The surface covered by the binder, a nanobody, was a largely helical face of an HdeA/HdeB family protein, where arginines and glutamates lay among alanines and larger nonpolar side chains. All structures and outcomes described here were computed, and none was measured in a laboratory.

The target sequence was: MHRRLVTAALLPLLLAAPAAAETLANDYPTEARAEYVFTCMTVNGQTQDMLRRCSCSIDTIASILPYDNFVSAETVLRMRIGGGERTALFRGSPTMQAVAADLRRAQAEAEMVCF

The starting nanobody sequence was: EVQVVESGGGLVQPGGSLRLSCAASGFNSFEDDFFIGWYRQAPGNQHERVAIINIEGNTKYPDSVKGRFTISRDNAKNTGYLQMNSLKSEDTAVYYCAAFGSVVPGKKYWGQGTQVTVSS

Residues were numbered sequentially along each chain, without an antibody numbering scheme. Each variant was compared with the parent sequence, meaning the best design up to that point.

All told, the variant with Asp32 to Ser in CDR1 and Ile52 to Leu in CDR2 was predicted to bind much like the starting design. Neither could be placed reliably on the target, so no contacts could be compared, and the parent stood.

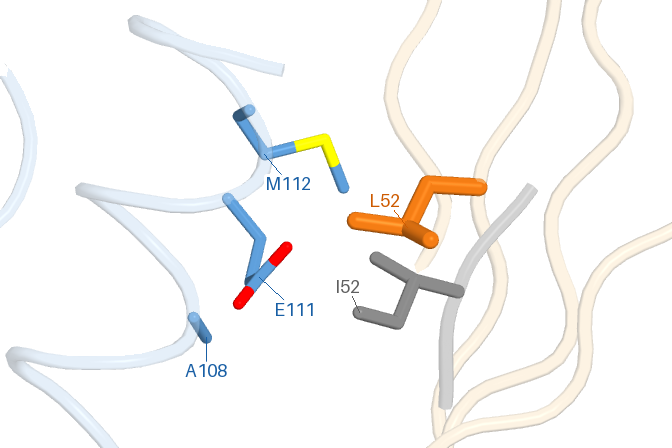
Ile52 to Leu near target Ala108, Glu111 and Met112, with the old side chain gray, the new one orange and target residues blue. Dashes in these pictures mark polar contacts in a single prediction; only those that persist from model to model count as bonds in the text.

With Phe30 to Asp in CDR1 and Asn54 to Thr in CDR2, the parent sequence was outperformed in predicted binding. The nanobody now took up a defined position, with Asp30 against target Ile81 and Thr54 grazing target Arg104. Both replacements were carried forward, although their effects could not be separated.

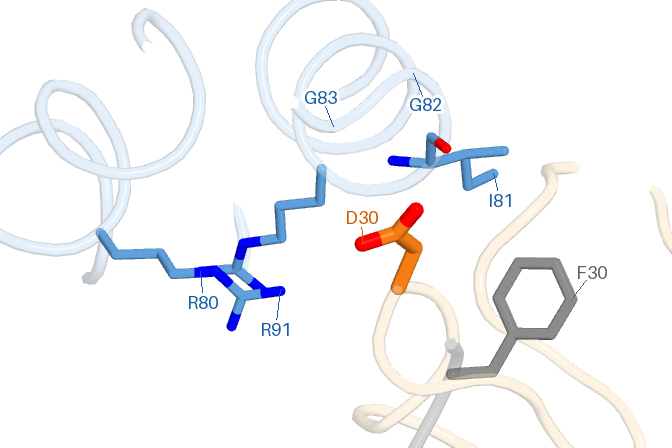
Phe30 to Asp near target Arg80, Ile81 and Arg91, with the old binder laid onto the new pose.

As a result of Glu56 to Trp in CDR2, predicted affinity decreased. The glutamate had only brushed target Ala101, whereas the indole lay against Ala101, Arg104 and Arg105. Binder Lys60, however, lost its contact with target Ala108, suggesting that the bulky ring displaced its own loop. The variant was discarded.

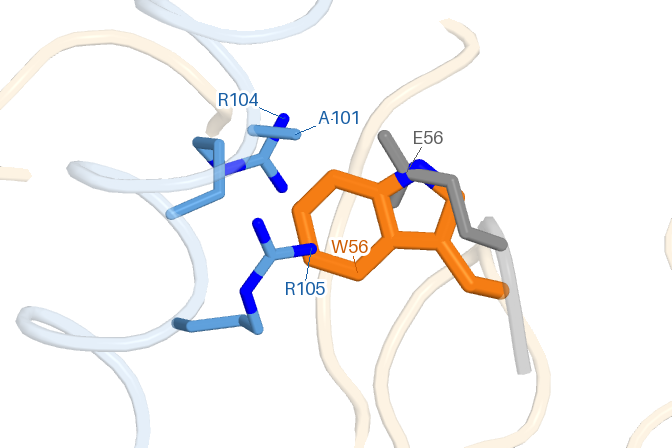
Glu56 to Trp beside target Ala101, Arg104 and Arg105.

Replacing Asp30 with Ile in CDR1 and Lys60 with Leu in CDR2 was about neutral for modelled binding. Position 30 still rested on target Ile81. Leu60 kept the lysine's contacts with target Ala108 and Met112, and packing against Glu109 may have compensated for the lost salt bridge to that residue. Neither replacement was kept.

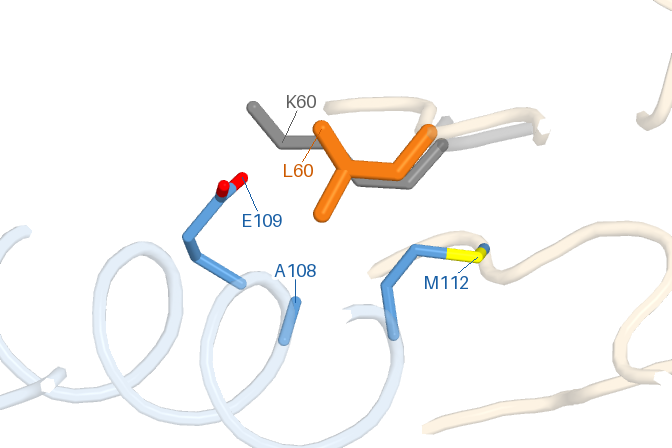
Lys60 to Leu beside target Ala108, Glu109 and Met112.

When Asp30 to Pro and Glu56 to Arg were put into the binder, predicted affinity fell sharply. The parent's contacts with target Ile81 and Ala101 gave way to no dependable binding position, and the pair was dropped. Proline may have strained CDR1, or arginine may have been repelled by target Arg104 and Arg105.

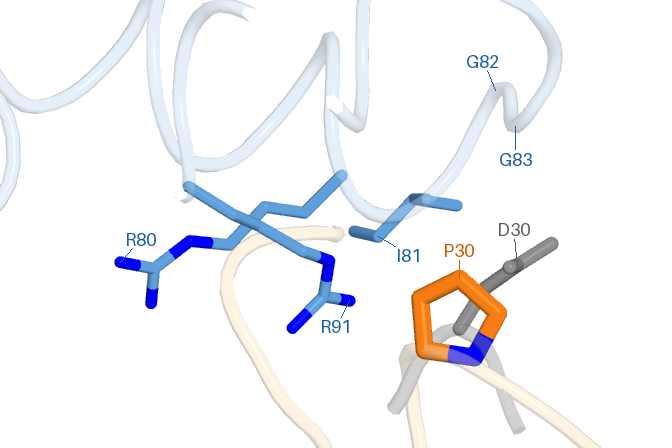
Asp30 to Pro near target Arg80, Ile81 and Arg91, with the variant laid onto the earlier pose.

The variant with Lys108 to Ala in CDR3 was predicted to bind far more weakly. The lysine had formed a salt bridge with target Glu111, and without it the nanobody could not be positioned with confidence. This charge pair probably anchored the loop, and the lysine stayed.

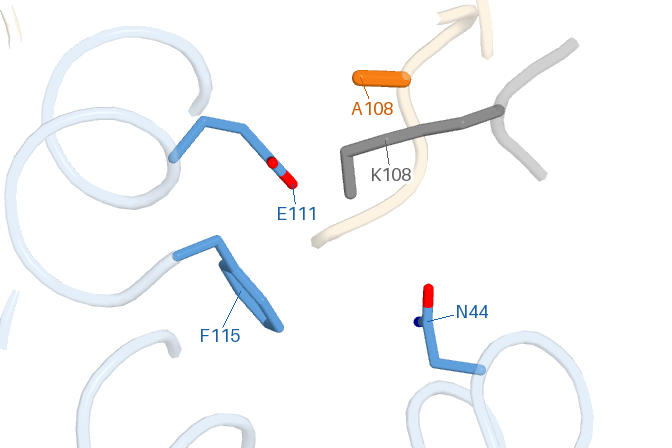
Lys108 to Ala near target Asn44, Glu111 and Phe115.

With Asn58 to Asp in CDR2, the parent sequence was surpassed in computed affinity. Aspartate, nearly identical to asparagine in shape, preserved the packing against target Arg105 and added a salt bridge to it, which plausibly explained the gain. Binder Glu56 also settled against target Arg104. This variant became the parent.

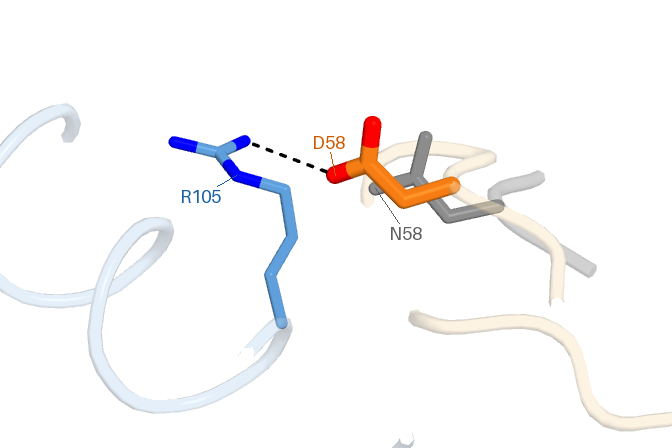
Asn58 to Asp beside target Arg105.

Following Glu56 to Gln, expected affinity decreased. In this parent the glutamate lay against target Ala101 and Arg104 and formed a salt bridge with the latter, while the neutral amide only skimmed both. Since the two side chains were of similar size, charge was the likely difference. Glu56 was retained.

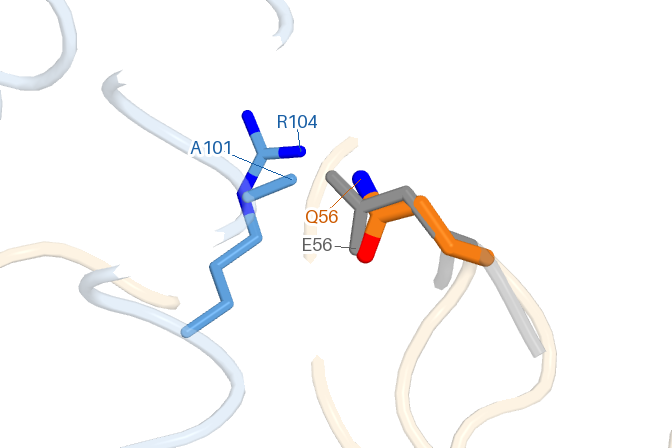
Glu56 to Gln beside target Ala101 and Arg104.

The Phe100 to Leu replacement in CDR3 made little difference to predicted binding. Both side chains rested against target Glu111, so that contact did not appear to require an aromatic ring. The parent was unchanged.

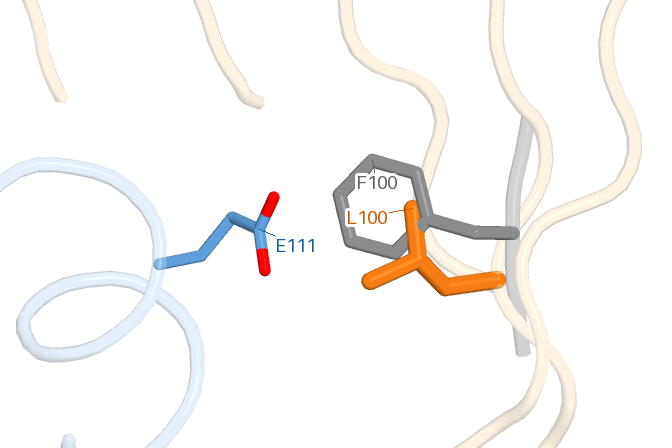
Phe100 to Leu beside target Glu111.

When Val104 to Ile was introduced into CDR3, modelled affinity held. Valine had met target Tyr36, Thr39 and Cys40, whereas the longer isoleucine met Tyr36 and Gln107. This looked like an even exchange of packing, and it was not adopted.

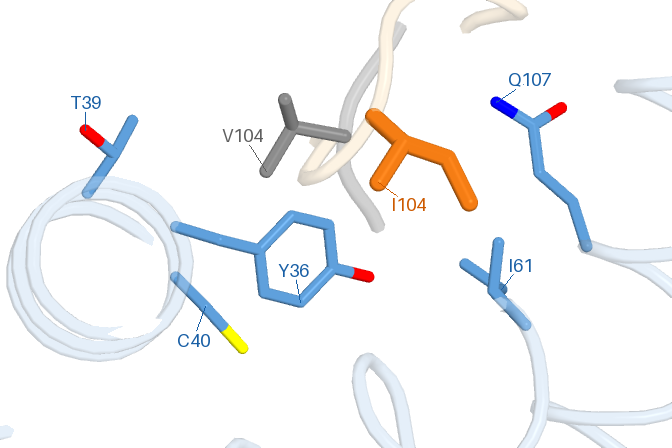
Val104 to Ile among target Tyr36, Thr39, Cys40 and Gln107.

Overall, the variant with Thr54 to Asn in CDR2 and Ser102 to Thr in CDR3 was predicted to bind much more weakly. Position 54 lost its hold on target Arg104, and position 102 traded a backbone hydrogen bond with target Gln107 for packing against Arg104. Binder Glu56 and Asp58 lost their packing too. Either replacement could have disturbed the arrangement around that arginine, and both were discarded.

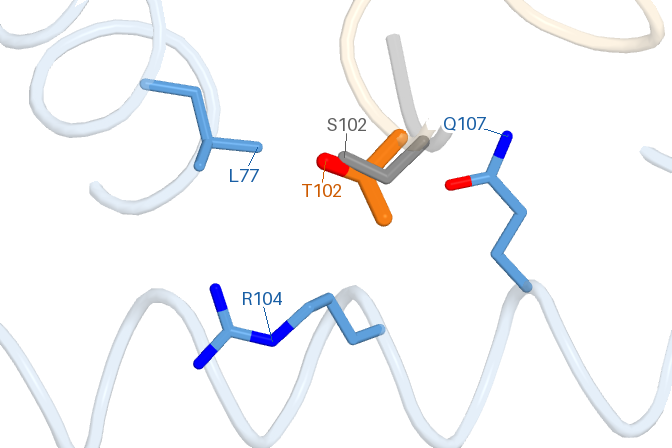
Ser102 to Thr near target Leu77, Arg104 and Gln107.

After Tyr61 to Trp in CDR2, the parent sequence remained the better predicted binder. Each ring made only glancing contact with target Met112, and binder Val103 even gained a contact with target Leu77. The contacts did not explain the decline.

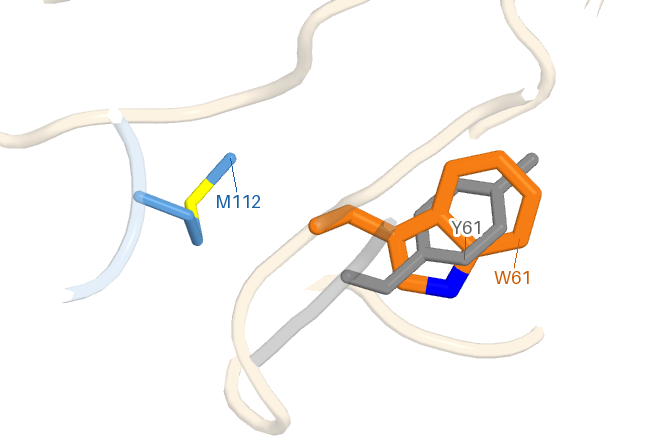
Tyr61 to Trp near target Met112.

As a result of Asp30 to Phe and Thr54 to Asn, which restored the starting residues, computed affinity dropped steeply. Position 30 lost a marginal contact with target Arg91, and Asn54 merely brushed Arg104 and Arg105. Binder Glu56 no longer packed against Arg104, although framework Arg49 gained a hydrogen bond to the backbone of target Glu111. The pair was rejected. Asn54 had now accompanied two large losses, which implicated it without isolating it.

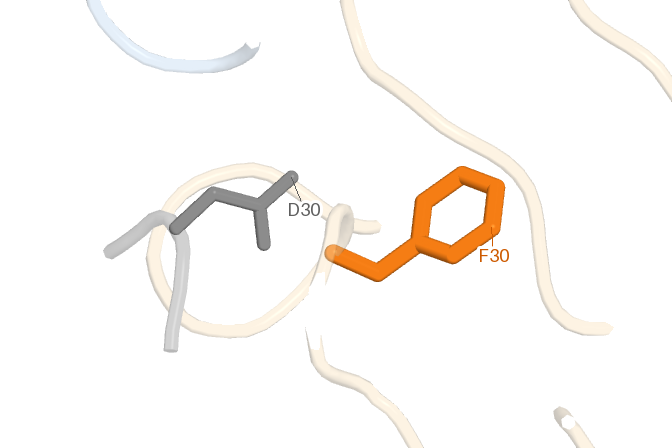
Asp30 to Phe, with the old binder laid onto the new pose.

The Tyr61 to Phe replacement was essentially neutral for predicted binding. The light contact with target Met112 persisted, so the hydroxyl seemed dispensable at a position that had tolerated the larger tryptophan less well. Tyrosine stayed.

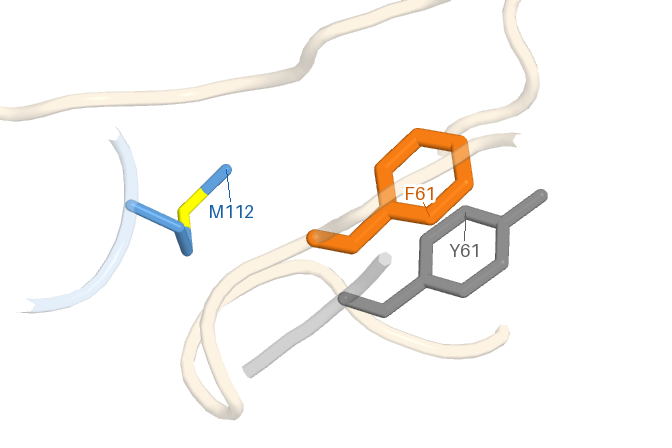
Tyr61 to Phe near target Met112.

When Gly101 to Pro was put into CDR3, predicted affinity rose. Neither residue touched the target consistently, and binder Phe35 lost its contact with target Ala108, so the contacts offered no explanation. Proline restricts the backbone and may have held the loop in a suitable shape. It was carried forward.

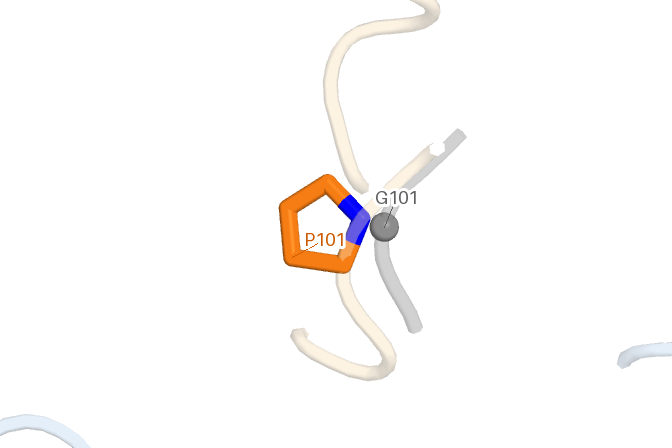
Gly101 to Pro in the binder.

Taken together, Lys60 to Leu in CDR2 and Pro105 to Phe in CDR3 gave a variant predicted to bind more weakly. Leu60 gave up the salt bridge with target Glu109 and the contact with Met112, which binder Pro62 now touched. Phe105 met target Tyr36, Thr39 and Cys40 as proline had, but binder Ser102 and Val104 lost packing. Because Leu60 had been tolerated in an earlier pairing, distortion of CDR3 was a plausible but unproven cause. Neither replacement was kept.

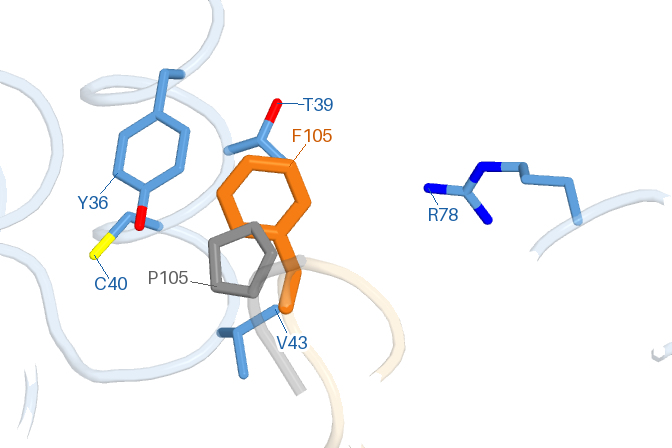
Pro105 to Phe near target Tyr36, Thr39, Cys40 and Val43.

With Asp30 to Glu in CDR1 and Val103 to Ile in CDR3, the parent sequence was roughly matched in modelled affinity. Asp30 had by now formed a salt bridge with target Arg91, which Glu30 did not maintain, while position 103 stayed against target Ile81. That bridge therefore seemed inessential, and the parent stood.

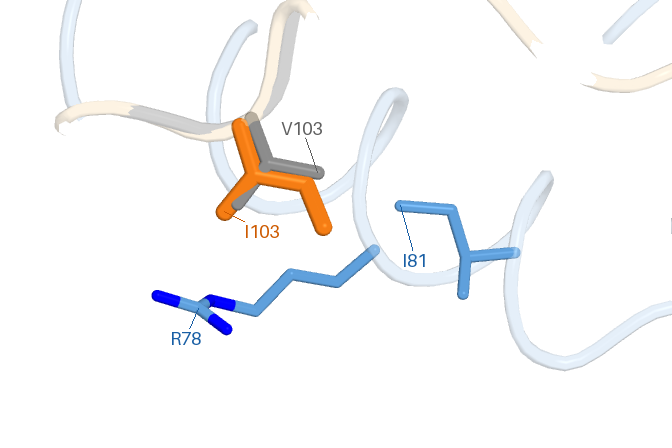
Val103 to Ile near target Arg78 and Ile81.

As a result of Phe35 to Ala in CDR1 and Phe100 to Leu in CDR3, predicted affinity increased. Ala35 gave up the ring's contacts with target Arg104 and Gln107, while Leu100 remained against Glu111. Binder Tyr39 gained packing against target Glu111, binder Val103 reached target Leu77, and binder Gly106 made a backbone hydrogen bond to target Asn44, although binder Ser102 and Val104 lost some contacts. Removing bulk may have let the nanobody reseat. Leu100 alone had been neutral in an earlier parent, which pointed to Ala35 or to the combination. Both were kept.

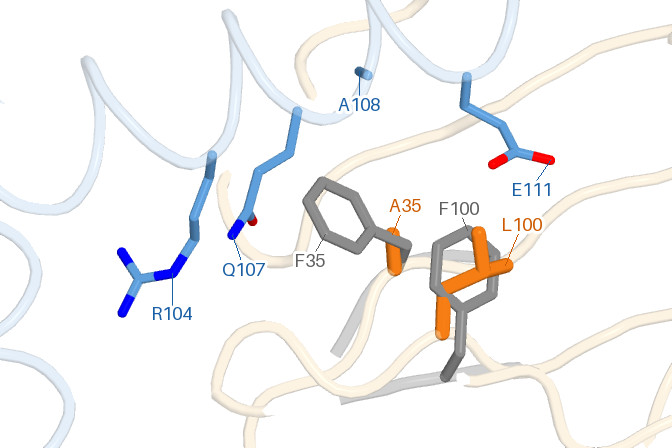
Phe35 to Ala and Phe100 to Leu near target Arg104, Gln107, Ala108 and Glu111.

This variant was the best design overall, carrying Asp30, Ala35, Thr54, Asp58, Leu100 and Pro101. It was predicted to bind far better than the starting nanobody, and its interface was modelled with confidence.

Its sequence was: EVQVVESGGGLVQPGGSLRLSCAASGFNSDEDDFAIGWYRQAPGNQHERVAIITIEGDTKYPDSVKGRFTISRDNAKNTGYLQMNSLKSEDTAVYYCAALPSVVPGKKYWGQGTQVTVSS

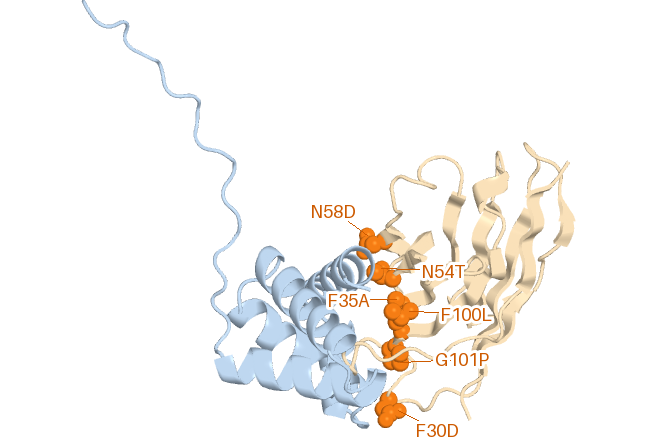
The final complex, with the target pale blue, the binder pale orange and side chains that differ from the start as orange spheres.

The predictions favored a binder that complemented the target's charges. Acidic side chains at binder positions 32, 33, 56 and 58 served the target's Arg80, Arg104 and Arg105, with single replacements supporting the roles of Glu56 and Asp58. Binder Lys108 and Lys60 paired with target Glu111 and Glu109 respectively, and the evidence for Lys108 was much stronger.

Around these pairs, the favored packing came from modest side chains: binder Thr54 against target Arg104, Ile52 against target Ala108 and Met112, Val103 against target Leu77 and Ile81, and Pro105 against target Tyr36 and Thr39. Binder Ser102, Gly106 and framework Tyr39, His47 and Arg49 added hydrogen bonds. The predictions also preferred proline at binder position 101 and the smaller pair of side chains at 35 and 100. They disfavored removing the charge at 56 or 108 and placing tryptophan at 56 or 61, and, on the evidence of paired replacements only, they argued against Asn54, Thr102, Phe105 and proline or phenylalanine at 30.